# Minibinder swaps against a Streptosporangiales tRNA adenosine deaminase

Target, tRNA adenosine deaminase (possibly a single domain): MSIFSAVFCRAADAWTGAETELDDATTIDDVADVMRDACGAAAEGTMVLVMEADDEWFAIVRVDDHSDPRVFLSDVRVVHENPVAALLLDSGEIDAPEEGEGSGQKPYPQPGGDFRLLDDLGTPASDLVSLTTSEGLLPGDVLADVAERAGFGDPLEALRL

Starting binder: GFFERVRRKYQYLQELFQRRVRELRASRLSPEEKRRIYQFMQRALQKRVAAILRIVRAHLAAQ

Co-folded model of the target and the binder:
Amino acid sequence: MSIFSAVFCRAADAWTGAETELDDATTIDDVADVMRDACGAAAEGTMVLVMEADDEWFAIVRVDDHSDPRVFLSDVRVVHENPVAALLLDSGEIDAPEEGEGSGQKPYPQPGGDFRLLDDLGTPASDLVSLTTSEGLLPGDVLADVAERAGFGDPLEALRL
Amino acid sequence: GFFERVRRKYQYLQELFQRRVRELRASRLSPEEKRRIYQFMQRALQKRVAAILRIVRAHLAAQ
């Protein structure tokens, strides 16, 4: 699979991260279970899962303790071609986009989900929207910026190495 | 090994940056929008490289 995924767990004032696999996940609740298992005792705090597909898209799933998962997908169009991204539709927070008519340029990209899921982690909803709707910004660079603001930038880069 | 992965990651980030700069130059965006995006891309690259250097220093300290 060409999708990078990792869970970041905040305990006290420090983040730790581990690469993870979502091969067996079929619902968003399965993803939350993967996150809780990866975080262990830290699952009583904030857990953030990131997904990244090269320079095409990223996604974020956040769980706080046993709360319902909150999801963000940088470009909802990828759900038609990527089953891991399509899993996020199970959250009910993302609407699959309509396909374009074919002969003209379609509007891309289209972020979806909970735009406020990083408000208290350094990326207000307005920033998240502007970063993910700006033509030309690389999804991997946006993810790095978001991770730095939240405090898990170095663990992320270590796993991506 | 570790240092080869670092070298390859650095090369990849540089090549990706240059490819995206070429795409940005060819886009229909206004000059102001292009400058803003370029500055973001440049800062993002600098931040990722700085993180990699911190990871390298931690690796060397552990040896």

All structures and binding effects described here were computed, not measured.

## The target's C-terminal region

The Lys9Pro + Ala44Asn mutant was predicted to bind far less tightly than the baseline, the starting binder, and could not be placed reliably on the target. Lys9, in the binder's first helix, had hydrogen-bonded to the backbone of target Arg160 and rested on Leu161. Ala44, in the second helix, had lain against target Asp141. Proline may have disrupted the helix, or asparagine crowded Asp141, but the two effects were not separated.

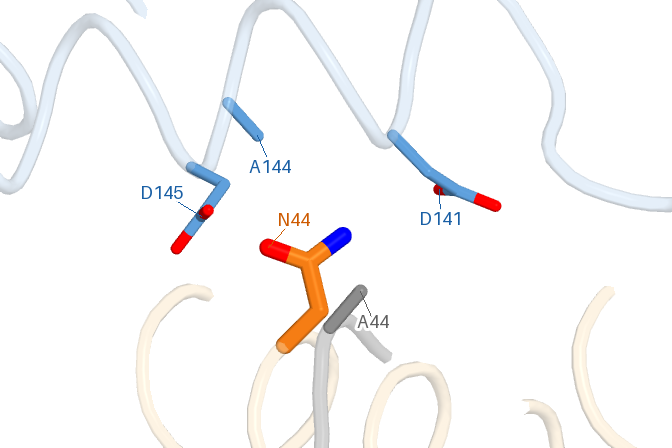
Ala44Asn beside target Asp141, Ala144 and Asp145, with the old side chain gray, the new one orange and target residues blue. In every panel, a dashed line is a polar contact in that particular model; the text goes by what most predictions agree on, which may be fewer bonds.

Given Arg54Gln, the binder was expected to bind worse. Arg54, in the second helix, had formed a salt bridge with target Asp154, whereas the neutral glutamine found no lasting partner. The missing charge was the likely cause.

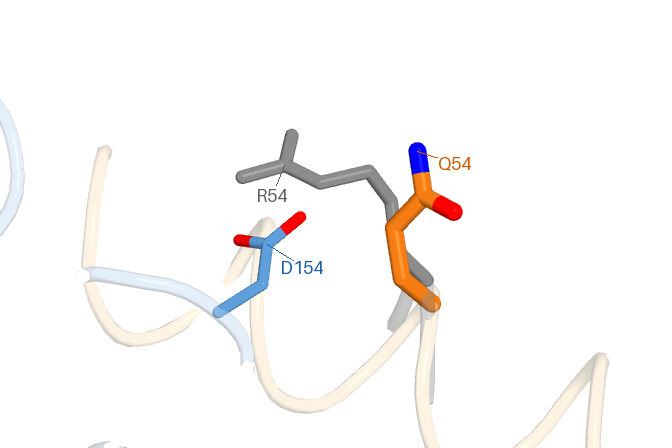
Arg54Gln with target Asp154.

With the neighboring Ile55Val, predicted affinity held steady. The shorter side chain stayed against target Ala158 but no longer reached Glu157, a contact that seemed dispensable.

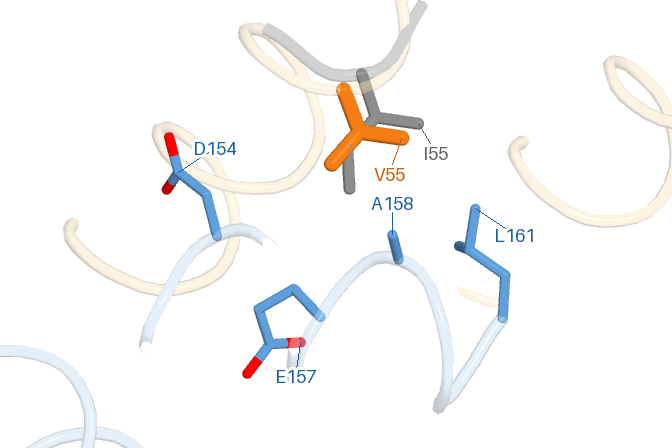
Ile55Val with target Asp154, Glu157, Ala158 and Leu161.

Val6Ala + Lys9Arg appeared to boost computed binding and became the baseline. Ala6 only grazed target Leu161, on which valine had rested, while binder Arg5 gained contact with that leucine. Arg9 lost the lysine's backbone hydrogen bond but lay along target Arg160 and Leu161, despite the nearby like charge. Rearranged packing around Leu161 may have helped, though neither swap could be credited alone.

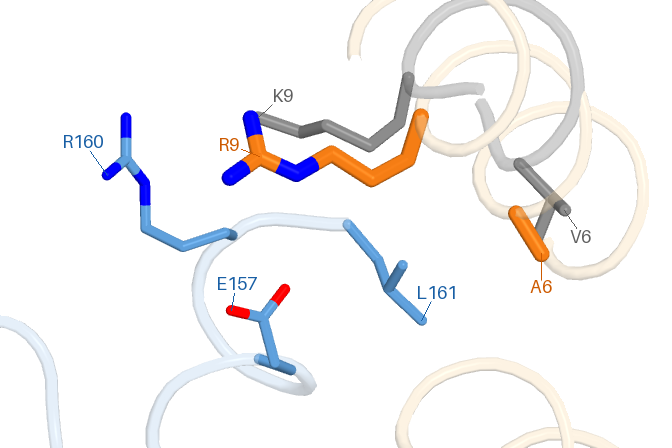
Val6Ala + Lys9Arg with target Glu157, Arg160 and Leu161.

The Ala6Arg mutant bound far more loosely in the prediction, with no dependable bound arrangement. Alanine had sat at the edge of target Leu161, where a long, charged side chain probably could not be accommodated.

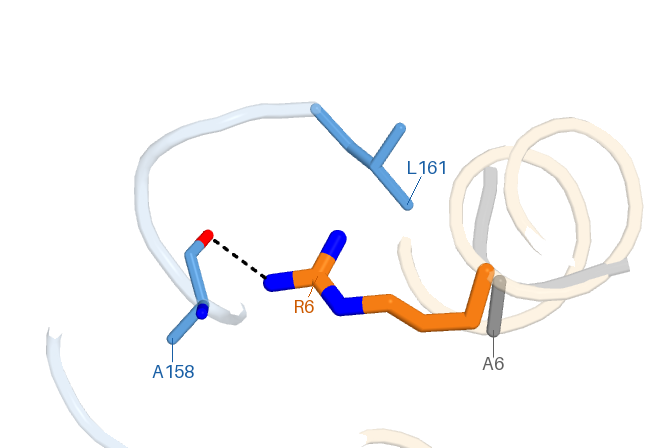
Ala6Arg with target Ala158 and Leu161.

The Arg48Trp variant was predicted to bind much less tightly than the baseline, and its position on the target was uncertain. From the second helix, Arg48 had bridged to target Asp141 and Glu157, hydrogen-bonded to the Gly140 backbone and lain against Ala144. A bulky, neutral ring could not form those salt bridges and may also have been hard to fit.

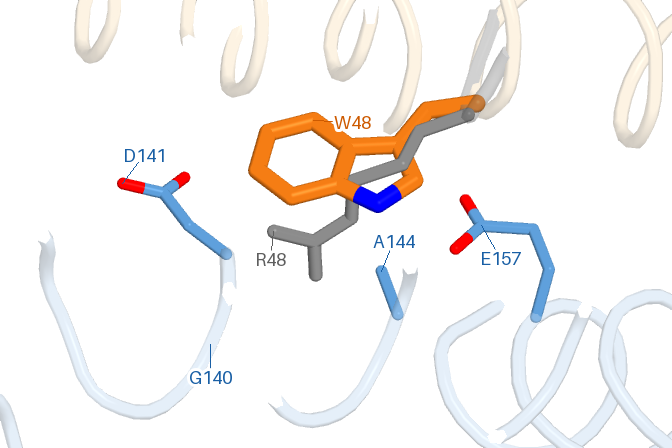
Arg48Trp with target Gly140, Asp141, Ala144 and Glu157.

Given Phe2Ile, the binder was expected to bind no differently. Near the start of the first helix, isoleucine only brushed target Leu161, which the ring had covered. Binder Ile52 picked up contact with that leucine, perhaps compensating.

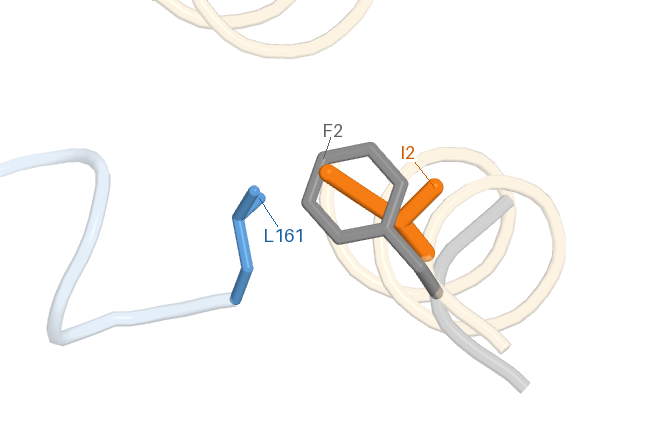
Phe2Ile with target Leu161.

## The Ser134–Leu138 loop and adjoining target helix

With Ile37His + Phe40Leu, both in the second helix, modelled affinity stayed about level. Position 37 shifted from target Leu137 to Glu135. Phe40 had spread across target Leu131, Leu137, Asp141, Val142 and Asp145, whereas leucine just skimmed Ser134 and Leu137. The binder's salt bridges from Lys47 to Glu148 and from Arg48 to Glu157 disappeared. Its Arg20, Met41 and Arg48 gained contacts with target Glu135, Gly136 and Gly140, respectively, which may have offset the losses.

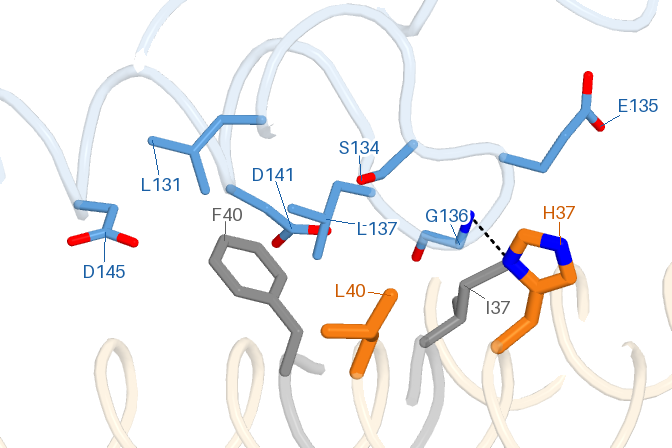
Ile37His + Phe40Leu with target Leu131, Ser134, Glu135, Gly136, Leu137, Asp141 and Asp145.

Phe40Val appeared to strengthen predicted binding and was carried into the baseline. Valine touched only target Gly136 and Leu137. Binder Ile37 moved from Leu137 to Glu135, Met41 met Gly136 and Ala6 settled against Leu161, while Lys47 lost Glu148. A compact side chain may have let the helix sit better against the loop, outweighing the ring's broader reach.

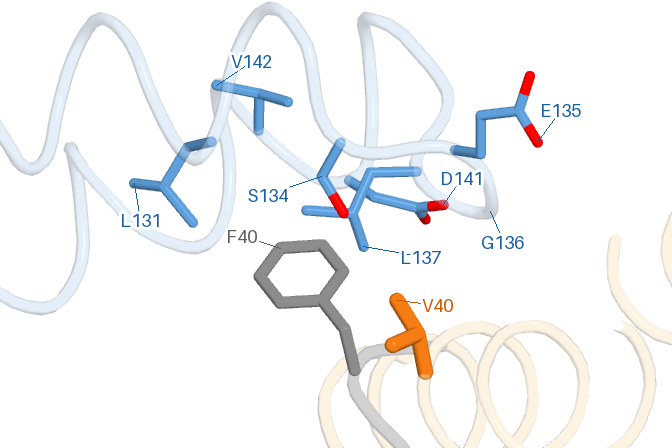
Phe40Val with target Leu131, Ser134, Glu135, Gly136, Leu137, Asp141 and Val142.

The Ala44Glu + Arg48Met mutant was modelled as binding far more loosely. Glu44 reached target Leu137 but put a negative charge beside Asp141. Met48 retained contact with target Ala144 and lost the arginine's salt bridges and backbone hydrogen bond. Binder Lys47 also parted from Asp145, and Ile52 from Glu157. Both swaps made the binder less positive opposite an acidic surface, so either could have contributed.

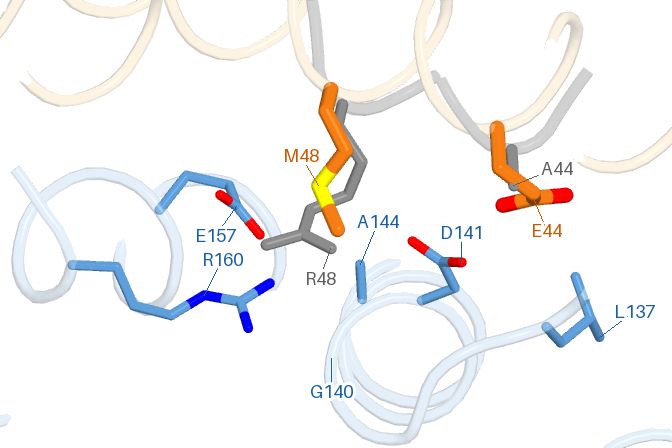
Ala44Glu + Arg48Met with target Leu137, Gly140, Asp141, Ala144, Glu157 and Arg160.

## Around target Leu161

The Ala6His variant was predicted to bind far less tightly than the baseline. Histidine met target Ala158 instead of Leu161. Binder Phe2 lost Leu161, Ile52 lost Glu157, and Arg48 lost its hydrogen bond to Gly140. Like charges also drew together: binder Glu33 with target Glu135, and binder Arg48 with target Arg160. As with arginine here, a large polar side chain seemed to unsettle the wider interface.

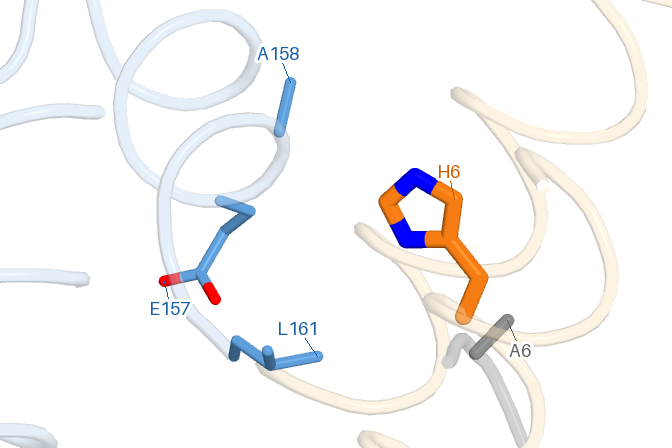
Ala6His with target Glu157, Ala158 and Leu161.

Given Arg5Lys, the binder was expected to bind about the same. Either side chain lay against target Leu161, presumably through its hydrocarbon stem. Binder Glu33 came near the like-charged target Glu135 at no evident cost.

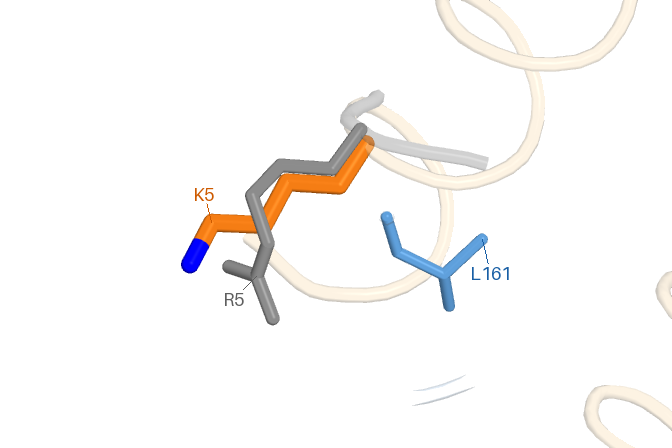
Arg5Lys with target Leu161.

## The target's acidic residues and nearby loop

With Leu16Arg, in the first helix, predicted affinity rose, and this mutant became the baseline. Arginine preserved the leucine's contact with target Leu138 and added salt bridges to Asp55 and Asp141. Its long stem apparently did the nonpolar work while its tip reached acids that leucine could not engage.

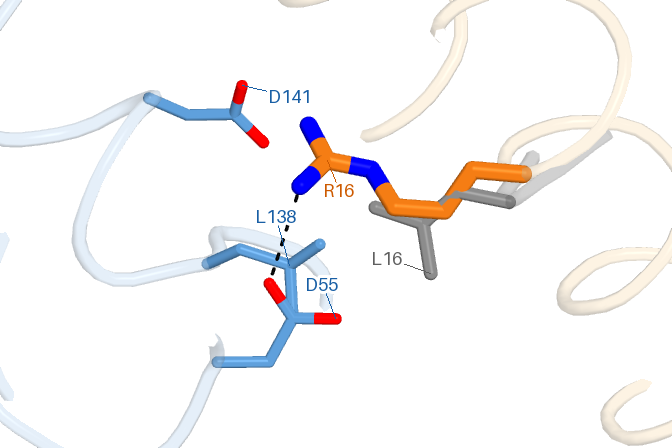
Leu16Arg with target Asp55, Leu138 and Asp141.

Lys47Arg, in the second helix, appeared neutral in the calculation. Lysine had paired with target Asp145, while arginine lay against and bridged to both Asp145 and Glu148. The added contacts did not explain the flat result.

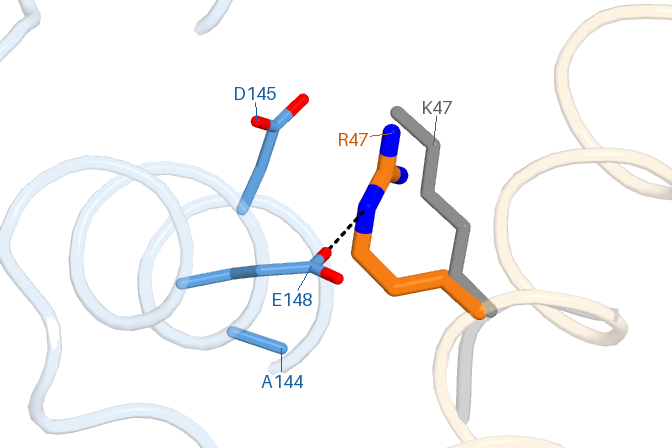
Lys47Arg with target Ala144, Asp145 and Glu148.

The Val40Thr mutant was predicted to bind much like the baseline. Threonine, similar to valine in size and branching, kept the contacts with target Gly136 and Leu137. Shape seemed to matter more here than a wholly nonpolar surface.

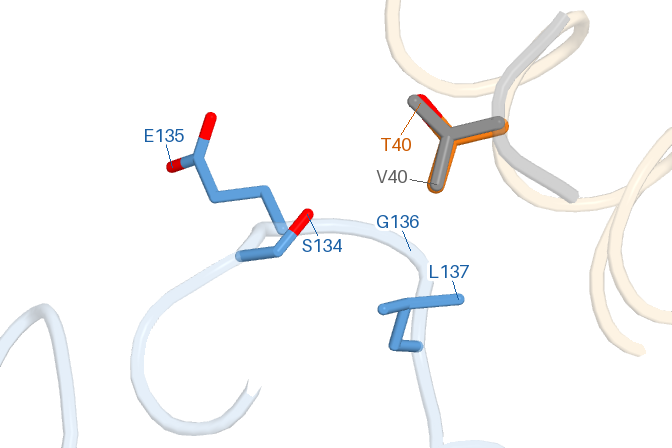
Val40Thr with target Ser134, Glu135, Gly136 and Leu137.

The Ala44Met + Arg54Ile variant was computed to bind far less tightly. Methionine added target Leu137 to the existing Asp141 contact. Isoleucine gave up the salt bridge and scarcely reached target Asp154, and binder Ile55 lost that residue too. The lost charge echoed Arg54Gln. Crowding at position 44 may have deepened the drop, but it was not tested alone.

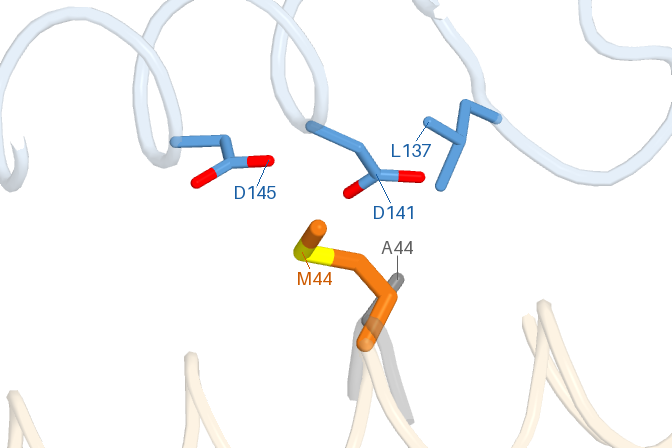
Ala44Met with target Leu137, Asp141 and Asp145.

Given Arg20Gln, in the first helix, the binder was expected to bind no differently. Glutamine maintained both the hydrogen bond to the target's Gly136 backbone and the contact with Leu138, suggesting that neither needed a charge.

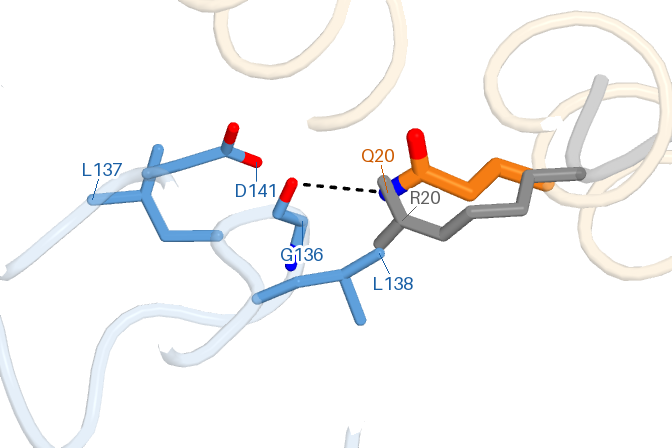
Arg20Gln with target Gly136, Leu137, Leu138 and Asp141.

With Arg54Lys, predicted affinity was essentially unchanged. Lysine kept the close contact and salt bridge with target Asp154, although binder Arg9 lost a salt bridge it had by then formed with Glu157. Set beside glutamine and isoleucine, this suggested that positive charge was what mattered at position 54.

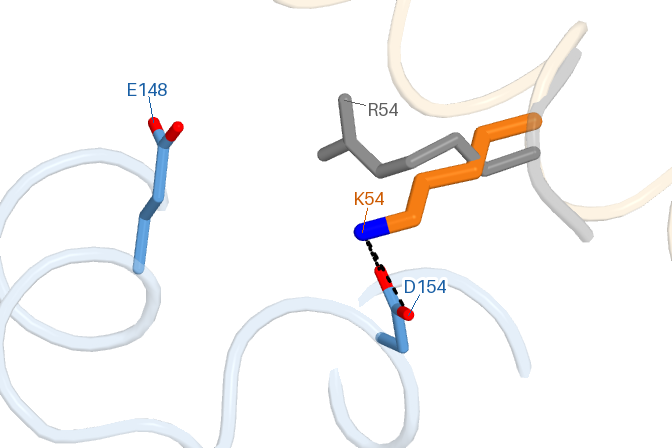
Arg54Lys with target Glu148 and Asp154.

## The resulting complex

The best design carried Val6Ala + Lys9Arg + Leu16Arg + Phe40Val. It was predicted to bind far better than the starting binder, and its interface was modelled with confidence.

Final binder: GFFERARRRYQYLQERFQRRVRELRASRLSPEEKRRIYQVMQRALQKRVAAILRIVRAHLAAQ

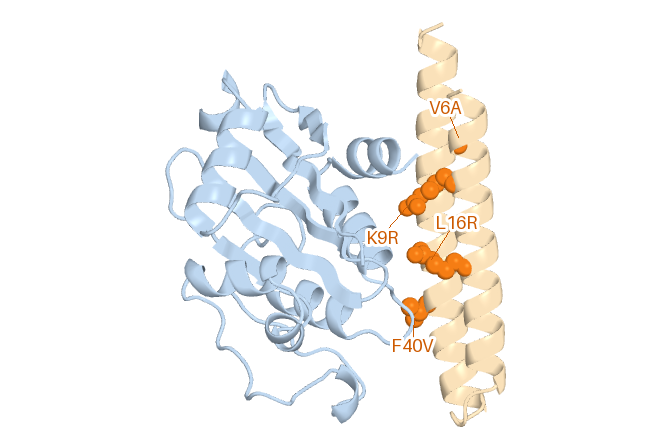
The whole final complex, with the target pale blue, the binder pale orange and side chains that differ from the start as orange spheres.

## What the predictions favored

The predictions favored long, positively charged binder side chains opposite the target's acids: Arg16 at Asp55 and Asp141, Arg48 at Asp141 and Glu157, and arginine or lysine at position 54 beside Asp154. Either basic residue served at position 47 near Asp145. Arg9 also reached target Glu157, though its benefit was seen only together with Val6Ala.

Against the target's Gly136 and Leu137, the models preferred a compact, branched residue at binder position 40, valine or threonine, over phenylalanine. Position 20 could offer its hydrogen bond to the Gly136 backbone from arginine or glutamine. Near target Leu161 and Ala158, they favored keeping position 6 small, while conservative swaps at binder positions 2, 5 and 55 made little difference.

The predictions argued against large polar residues at position 6 and against removing the charge at 48 or 54. Alanine remained the safest choice at 44, facing target Asp141, and proline was best avoided within the helix at 9, although those positions were only ever changed alongside another swap.